Designing a minibinder against a Burkholderia phage NinX family protein

The target is a phage protein of the NinX family from Burkholderia, or possibly one domain of it: MKVGELSGALLDYWVCKGEGLNVIVAMRENCGDTEPSCLEVNDRGVRILRHMPSTTWAEGGPIIDRVPFGIFERVDGEWAAGIYRPQAGMRDLCIAYQTGETLLIAAMRAYVASKFGDEVPDEE

The starting design is a 64-residue minibinder: MEFILRDRGNEYRLRLISETSIADVNYEELFEKLAEALEEQPNGVVTVTVEGKTFRFESERLPQ

Modelled complex:
């Protein structure tokens, strides 16, 4: 699957994999959810935390602050975010550049691409 | 923190110079307010307030 197509829980999953967390994508029980969630599991397999970095600024903002994003752009009702090489003297040297309907989605896609490249395994 | 903000065909280099972290605010609102302020004063120091927090940036409009 192309990273530019990731959204929702699957995007959150790959962001968390990039952070080194042990996560799964599953439906939460008895919550009324219509979509899967990205869930962290501990070393005993217990689901301990839901992560939503692509939709929650409190979770995604710290990643954006720590990662060397070099450019943010508003593009025709969407956003774009780019990560430059750590010492790039030229703005055109992105190691990852992604778009999304929100800035958080664009930034999280760029982060995943910086860790895993343009494609990730399809099966969840 | 230093980055380029591109909006409506204008590019600005911005560097955060206040001590306030931007990690816990909505960057979309921050960047919209920055873009508005930069139309008035594209070079120098710009100040914006988001969610009760004040942020100061050094700004430079980049040539096209």
């Amino acid at each position: 699957m192309k990273v530019g197509e990731l959204s929702g829980a699957l995007l959150d999953y790959w962001v968390c994999k990039g952070e080194g967390l042990n996560v799964i994508v599953a439906m939460r029980e008895n919550c009324g959810d219509t979509e899967p969630s990205c869930l962290e599991v501990n070393d005993r397999g217990v689901r301990i935390l839901r992560h939503m970095p692509s939709t929650t600024w409190a979770e995604g903002g710290p990643i954006i602050d720590r990662v060397p994003f070099g450019i943010f752009e508003r593009v025709d009702g969407e956003w774009a975010a780019g990560i430059y090489r750590p010492q790039a003297g030229m703005r055109d040297l992105c190691i990852a550049y992604q778009t999304g309907e929100t800035l958080l989605i664009a930034a999280m896609r760029a982060y995943v691409a910086s860790k895993f490249g343009d494609e990730v395994p399809d099966e969840e | 923190m230093e980055f380029i903000l591109r909006d409506r065909g204008n590019e600005y280099r911005l560097r955060l110079i206040s001590e306030t972290s931007i990690a816990d605010v909505n960057y979309e609102e921050l960047f919209e307010k920055l873009a508005e302020a930069l139309e008035e004063q594209p070079n120098g120091v710009v100040t914006v307030t988001v969610e009760g927090k004040t942020f100061r940036f050094e700004s430079e409009r980049l040539p096209q």

The site combines a target strand, Gly70 to Arg74, with a largely hydrophobic surface formed by Trp57, Ile64, Phe72, Trp79 and Leu103. The binder's first strand pairs with the target strand through backbone hydrogen bonds, while its first helix and the preceding loop lie against the hydrophobic surface.

Every structure and binding outcome here is computed rather than measured. Each step makes one mutation in the incumbent, the best design so far.

Binder Asp24 sits in the loop before the helix and has no lasting contact with the target. Is Asp24Gly a help, a hindrance, or neither for binding? A help, by prediction, and the mutant becomes the incumbent. Glycine makes no lasting contact either, and binder Met1, Phe3 and Tyr27 let go of target Phe72, Gly70 and Leu103, respectively. The contacts do not explain the gain, though glycine may let the loop turn with less strain.

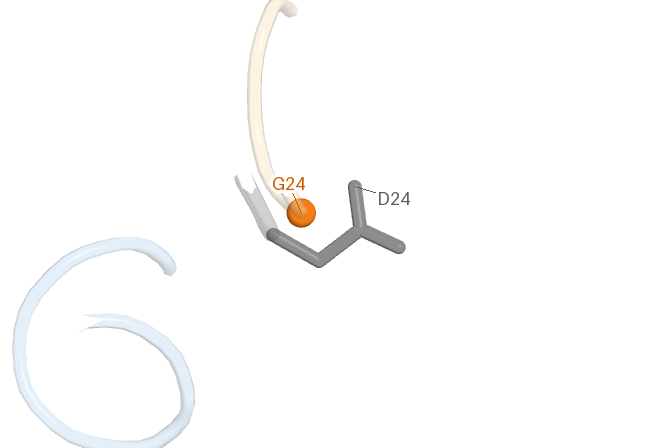
Asp24Gly, with no target residue near enough to draw; close-ups show the old side chain in gray, the new one in orange and target residues in blue. Only one of the repeated predictions is pictured each time, with dashes for its possible hydrogen bonds; the description keeps to bonds found in a majority of the models.

On the binder's helix, Phe31 rests against target Phe72, Trp79 and Leu103. What is the expected outcome of Phe31Trp? Probably much diminished binding, so the incumbent stays. The mutant cannot be placed on the target with any confidence, which suggests that the larger indole ring does not fit here.

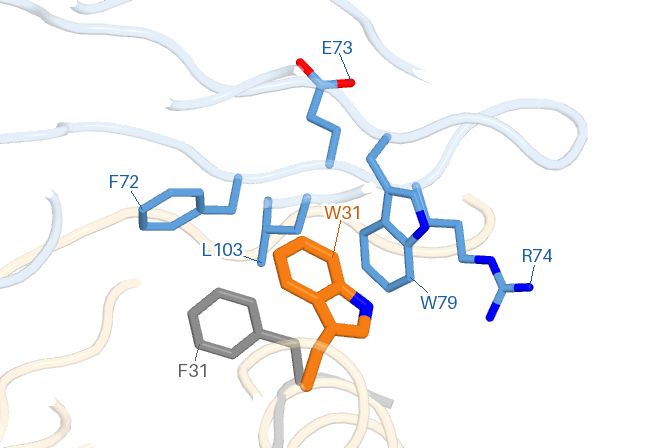
Phe31Trp, with target Phe72, Glu73, Arg74, Trp79 and Leu103.

Leu5, in the binder's first strand, presses against target Phe72. What does Leu5Ser do to the predicted strength of the complex? It weakens it greatly, and leucine is kept. Serine hardly reaches that ring, and binder Glu32 loses contact with target Trp79. A small polar side chain probably leaves bare an aromatic surface that leucine covers.

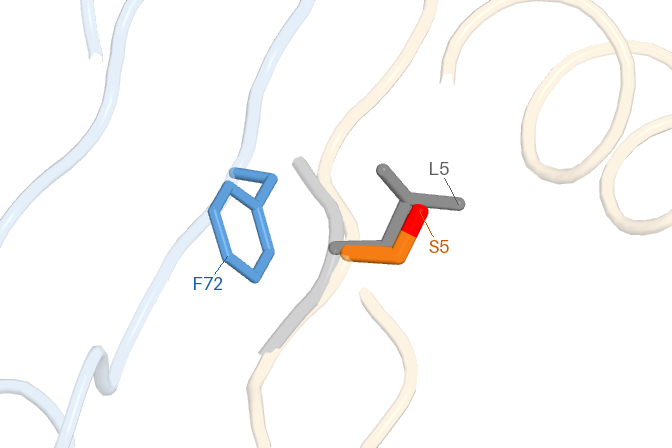
Leu5Ser, with target Phe72.

Next along the strand, binder Arg6 forms backbone hydrogen bonds with target Phe72 and Arg74. It also lies against target Glu73 in a salt bridge, close to the like charge of target Arg91. What is your verdict on Arg6Ser: help, hindrance, or neither? Neither, really, for predicted binding, and the incumbent stands. Serine keeps the backbone bonds and still touches target Glu73, which now has binder Glu11 nearby, while binder Phe3 regains target Gly70. Losing the salt bridge may be offset by losing the repulsion between the arginines, or the backbone bonds may simply matter more.

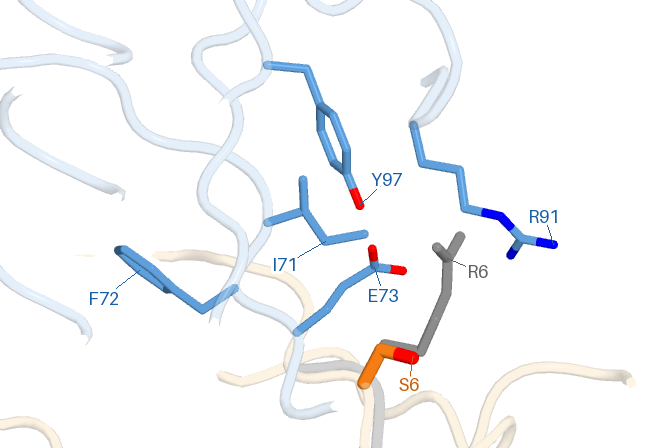
Arg6Ser, with target Ile71, Phe72, Glu73, Arg91 and Tyr97.

Val25, in the binder's loop, only grazes target Trp57. What outcome should we expect from Val25Ala? Probably diminished binding, so valine stays. Alanine grazes the same residue, leaving no explanation in the contacts. Valine's branched side chain might support the shape of the loop.

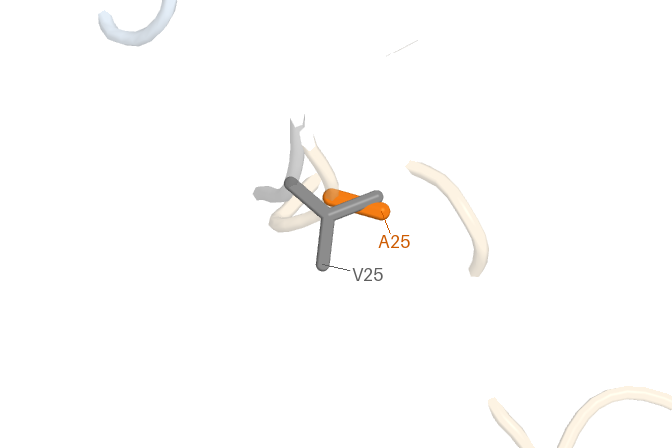
Val25Ala, with no target residue near enough to draw.

Its neighbour, binder Asn26, lies against target Trp57 and hydrogen-bonds to it. How does Asn26Gln affect the modelled strength of the complex? It weakens it sharply, and the mutation is dropped. Glutamine keeps both interactions. Binder Glu28 leaves target Thr102 and gains a hydrogen bond to target Trp57, while binder Phe3 and Tyr27 regain target Gly70 and Leu103. These contacts do not account for so large a loss, but the extra methylene may force the loop and helix into a less favorable position.

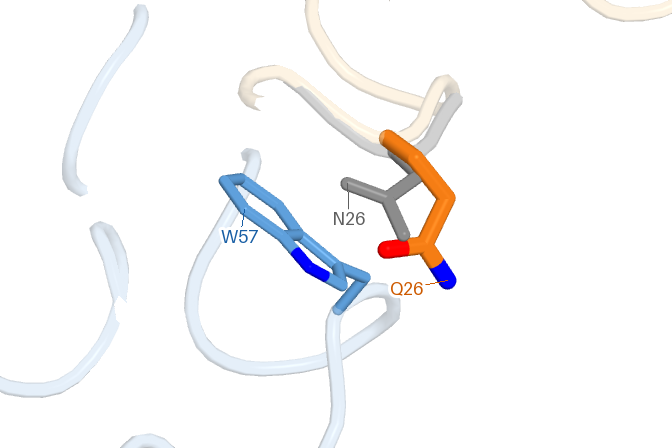
Asn26Gln, with target Trp57.

Binder Phe31 still meets target Phe72, Trp79 and Leu103. Would you call Phe31Leu a help, a hindrance, or neither? Neither, as far as predicted binding goes, so the incumbent keeps phenylalanine. Leucine reaches the same residues, and binder Glu28 trades its contact with target Thr102 for a hydrogen bond to target Trp79. The position seems to accept a hydrophobic side chain without an aromatic ring.

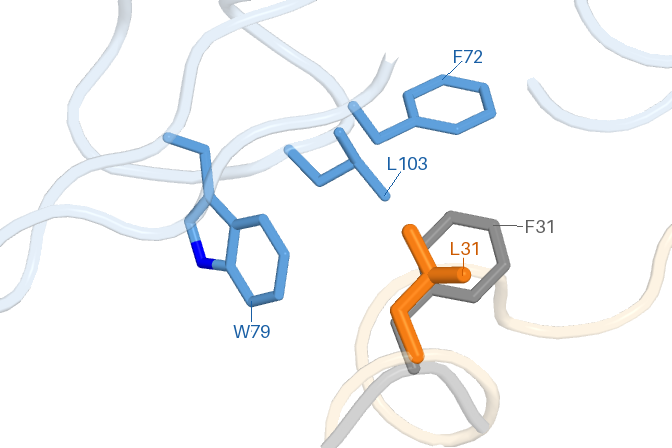
Phe31Leu, with target Phe72, Trp79 and Leu103.

Back on the strand, binder Leu5 covers target Phe72. What is the expected binding outcome of Leu5Arg? Probably a severe loss, and the incumbent is unchanged. No reliable arrangement of the complex emerges, so there are no new contacts to read. A long, charged side chain is presumably costly to bury in leucine's place.

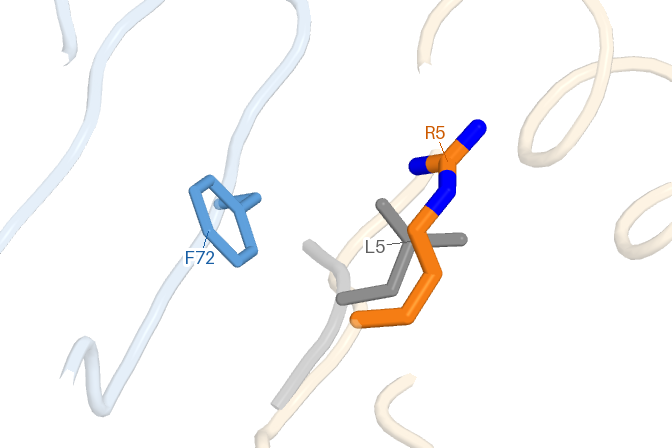
Leu5Arg, with target Phe72.

At the start of the binder's helix, Tyr27 touches target Trp57, Gly61 and Ile64 and hydrogen-bonds to the backbone of that glycine. What does Tyr27Leu do to the computed strength of the complex? It strengthens it, and this step gives a new incumbent. Leucine keeps target Trp57 and Ile64 but gives up Gly61. Elsewhere, binder Met1, Phe3 and Ile22 pick up target Phe72, Gly70 and Asp65, respectively. The smaller hydrophobic side chain may let the binder settle more closely, outweighing the lost hydrogen bond.

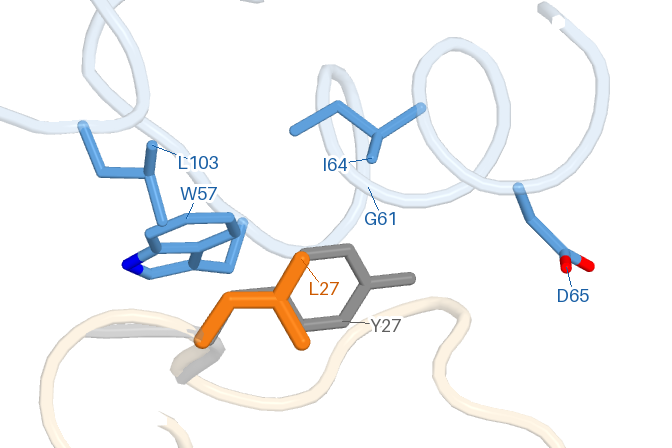
Tyr27Leu, with target Trp57, Gly61, Ile64, Asp65 and Leu103.

In this incumbent, binder Phe31 again sits against target Phe72, Trp79 and Leu103. With leucine now one helical turn away, does Phe31Trp help, hinder, or do neither? It is a large hindrance to predicted binding and is not kept. Tryptophan holds target Phe72 and Trp79 but leaves Leu103 for Glu73 and Arg74. Binder Ile22 gains target Ile64, while binder Leu5 loses target Phe72. The bulky ring appears to crowd the paired strands and displace a useful contact.

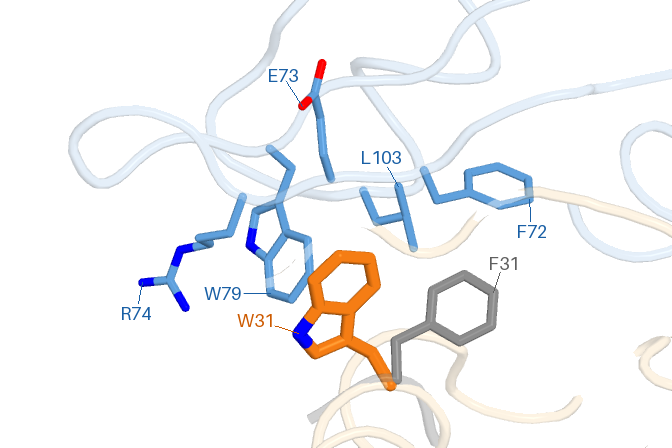
Phe31Trp, with target Phe72, Glu73, Arg74, Trp79 and Leu103.

Binder Leu27 nestles against target Trp57 and Ile64. What is Leu27Asp expected to do? Probably diminish binding drastically, so leucine remains. The mutant has no trustworthy placement on the target. Aspartate likely pays heavily for shedding water on a surface that accepts the less polar tyrosine and leucine.

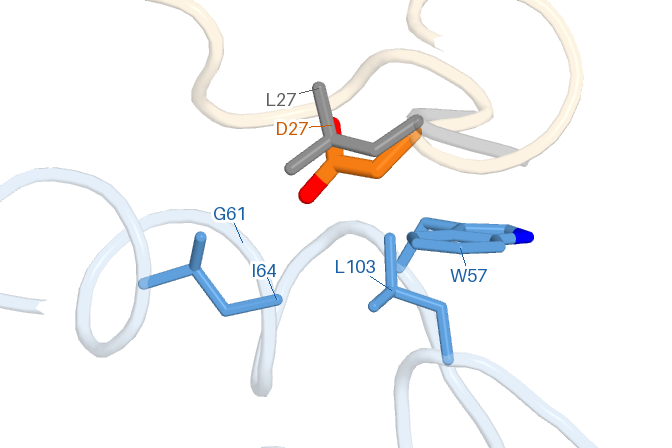
Leu27Asp, with target Trp57, Gly61, Ile64 and Leu103.

Gln41 lies in a binder loop with no persistent target contact. What does Gln41Lys do to the predicted strength of the complex? Nothing notable, and the incumbent holds. Lysine also stays clear of the target, although binder Met1 slips off target Phe72. The added charge probably faces solvent.

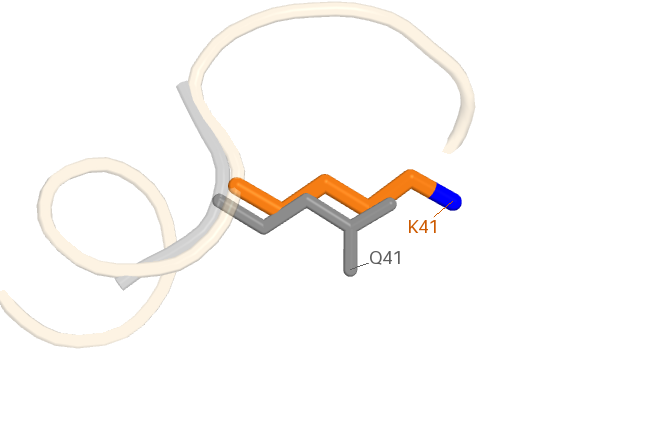
Gln41Lys, with no target residue near enough to draw.

Near the binder's C-terminus, the loop residue Leu62 just brushes target Arg91. What is your verdict on Leu62Tyr: help, hindrance, or neither? A hindrance to modelled binding, so it is set aside. Tyrosine finds no stable contact with the target. Losing so faint a touch hardly explains the result, and the cause may lie within the binder.

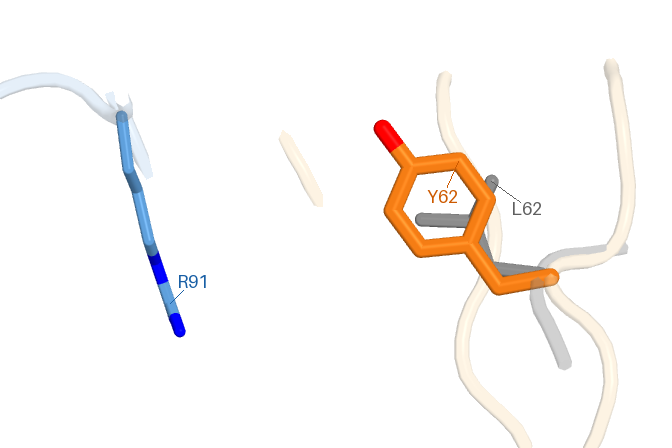
Leu62Tyr, with target Arg91.

Binder Arg6 retains its backbone bonds to target Phe72 and Arg74 and its salt bridge to target Glu73. What is the expected outcome of Arg6Asn? Probably unchanged binding, and arginine stays. Asparagine preserves the backbone bonds and both touches and hydrogen-bonds to target Glu73, which again has the like charge of binder Glu11 nearby. Together with the serine result, this suggests that strand pairing matters more here than the salt bridge.

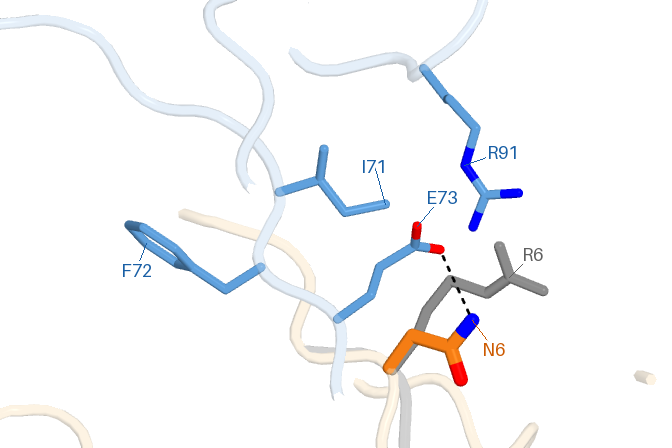
Arg6Asn, with target Ile71, Phe72, Glu73 and Arg91.

Binder Leu5 continues to lean on target Phe72. How does Leu5Ile change the computed strength of the complex? It weakens it, and the incumbent is retained. Isoleucine only skims the ring, and binder Met1 loses it too, while binder Phe31 shifts from target Leu103 to Glu73 and Arg74. The penalty is smaller than with serine or arginine, so hydrophobicity seems to count. Shape probably counts as well, since isoleucine branches closer to the backbone.

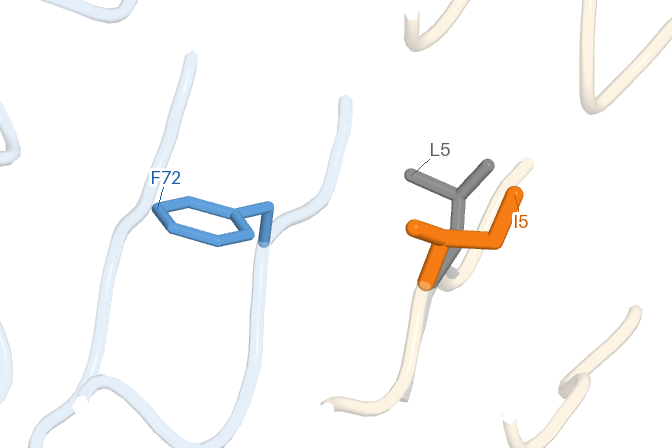
Leu5Ile, with target Phe72.

Binder Phe31 contacts target Phe72, Trp79 and Leu103 in an incumbent that now carries Tyr27Leu. Is Phe31Leu a help, a hindrance, or neither in this setting? A help to predicted binding, and the mutant takes over as incumbent. Binder Leu31 keeps target Phe72 and Trp79 and releases Leu103, while binder Leu27 extends to target Phe72 and Leu103. Binder Ala23 gains target Asp65, and binder Glu28 loses target Thr102. The same mutation was neutral when the only difference was tyrosine at binder position 27, so the two leucines probably fit this surface as a pair.

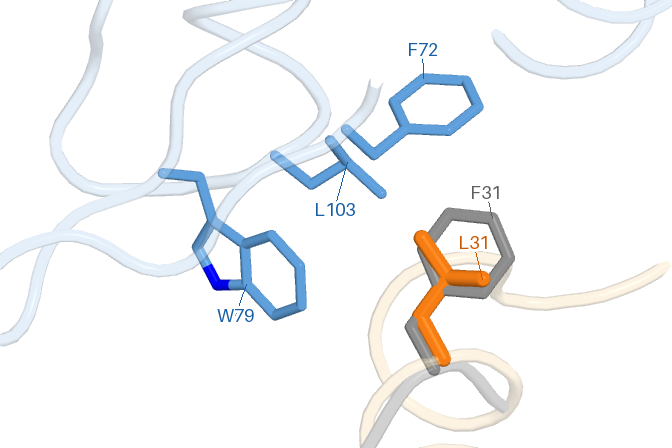
Phe31Leu, with target Phe72, Trp79 and Leu103.

Ala23, in the binder's loop, rests on target Pro62 and Asp65. What binding outcome is expected from Ala23Met? Probably diminished binding, so alanine is kept. Methionine touches the same residues and adds no others. The contacts leave the loss unexplained, though there may be little room for a long side chain against the target helix.

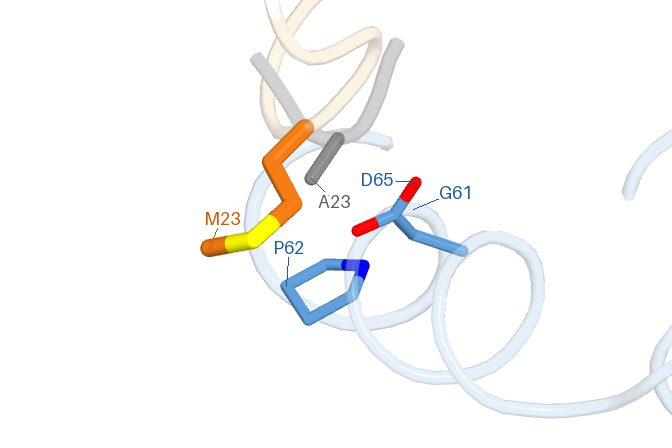
Ala23Met, with target Gly61, Pro62 and Asp65.

Glu32, on the binder's helix, lies alongside target Trp79. What does Glu32Met do to the modelled strength of the complex? Nothing notable, and the incumbent stays. Methionine makes the same contact, perhaps because either side chain can lay its methylene groups against the ring.

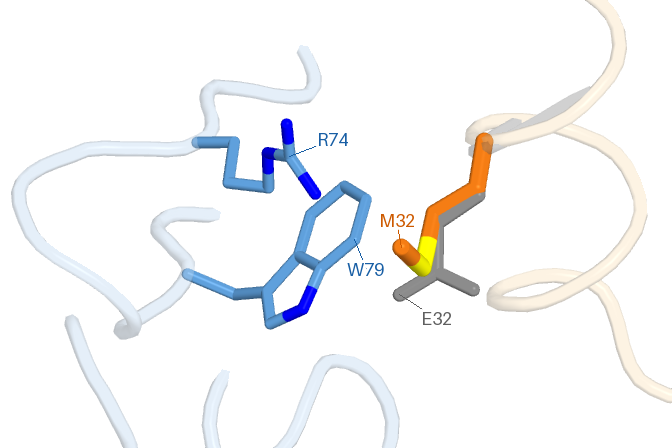
Glu32Met, with target Arg74 and Trp79.

The best design overall carries Asp24Gly/Tyr27Leu/Phe31Leu, has a confidently modelled interface and is predicted to bind far better than the starting design: MEFILRDRGNEYRLRLISETSIAGVNLEELLEKLAEALEEQPNGVVTVTVEGKTFRFESERLPQ

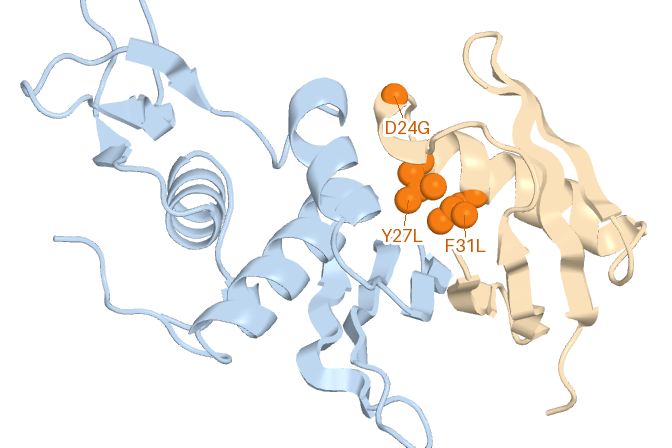
The final complex, with the target in pale blue, the binder in pale orange and the side chains that differ from the start as orange spheres.

The predictions favor a binder that pairs with the target's strand and covers the adjoining hydrophobic surface with medium-sized side chains. Binder Ile4 and Arg6 supply backbone hydrogen bonds to target Gly70, Phe72 and Arg74. Leucine is the favored residue among those tried at binder position 5, against target Phe72. It is also favored at binder positions 27 and 31, which together span target Trp57, Ile64, Phe72, Trp79 and Leu103. In the binder's loop, the preferred residues are Ala23, Gly24, Val25 and Asn26, the last hydrogen-bonded to target Trp57.

Binder positions 6, 32 and 41 tolerate the substitutions tried. The predictions argue most strongly against tryptophan at binder position 31, aspartate at 27, serine or arginine at 5, and glutamine at 26. Isoleucine at 5, methionine at 23, alanine at 25 and tyrosine at 62 of the binder are also disfavored. At the hydrophobic centre of this site, they favor closely fitting leucines over added bulk or charge.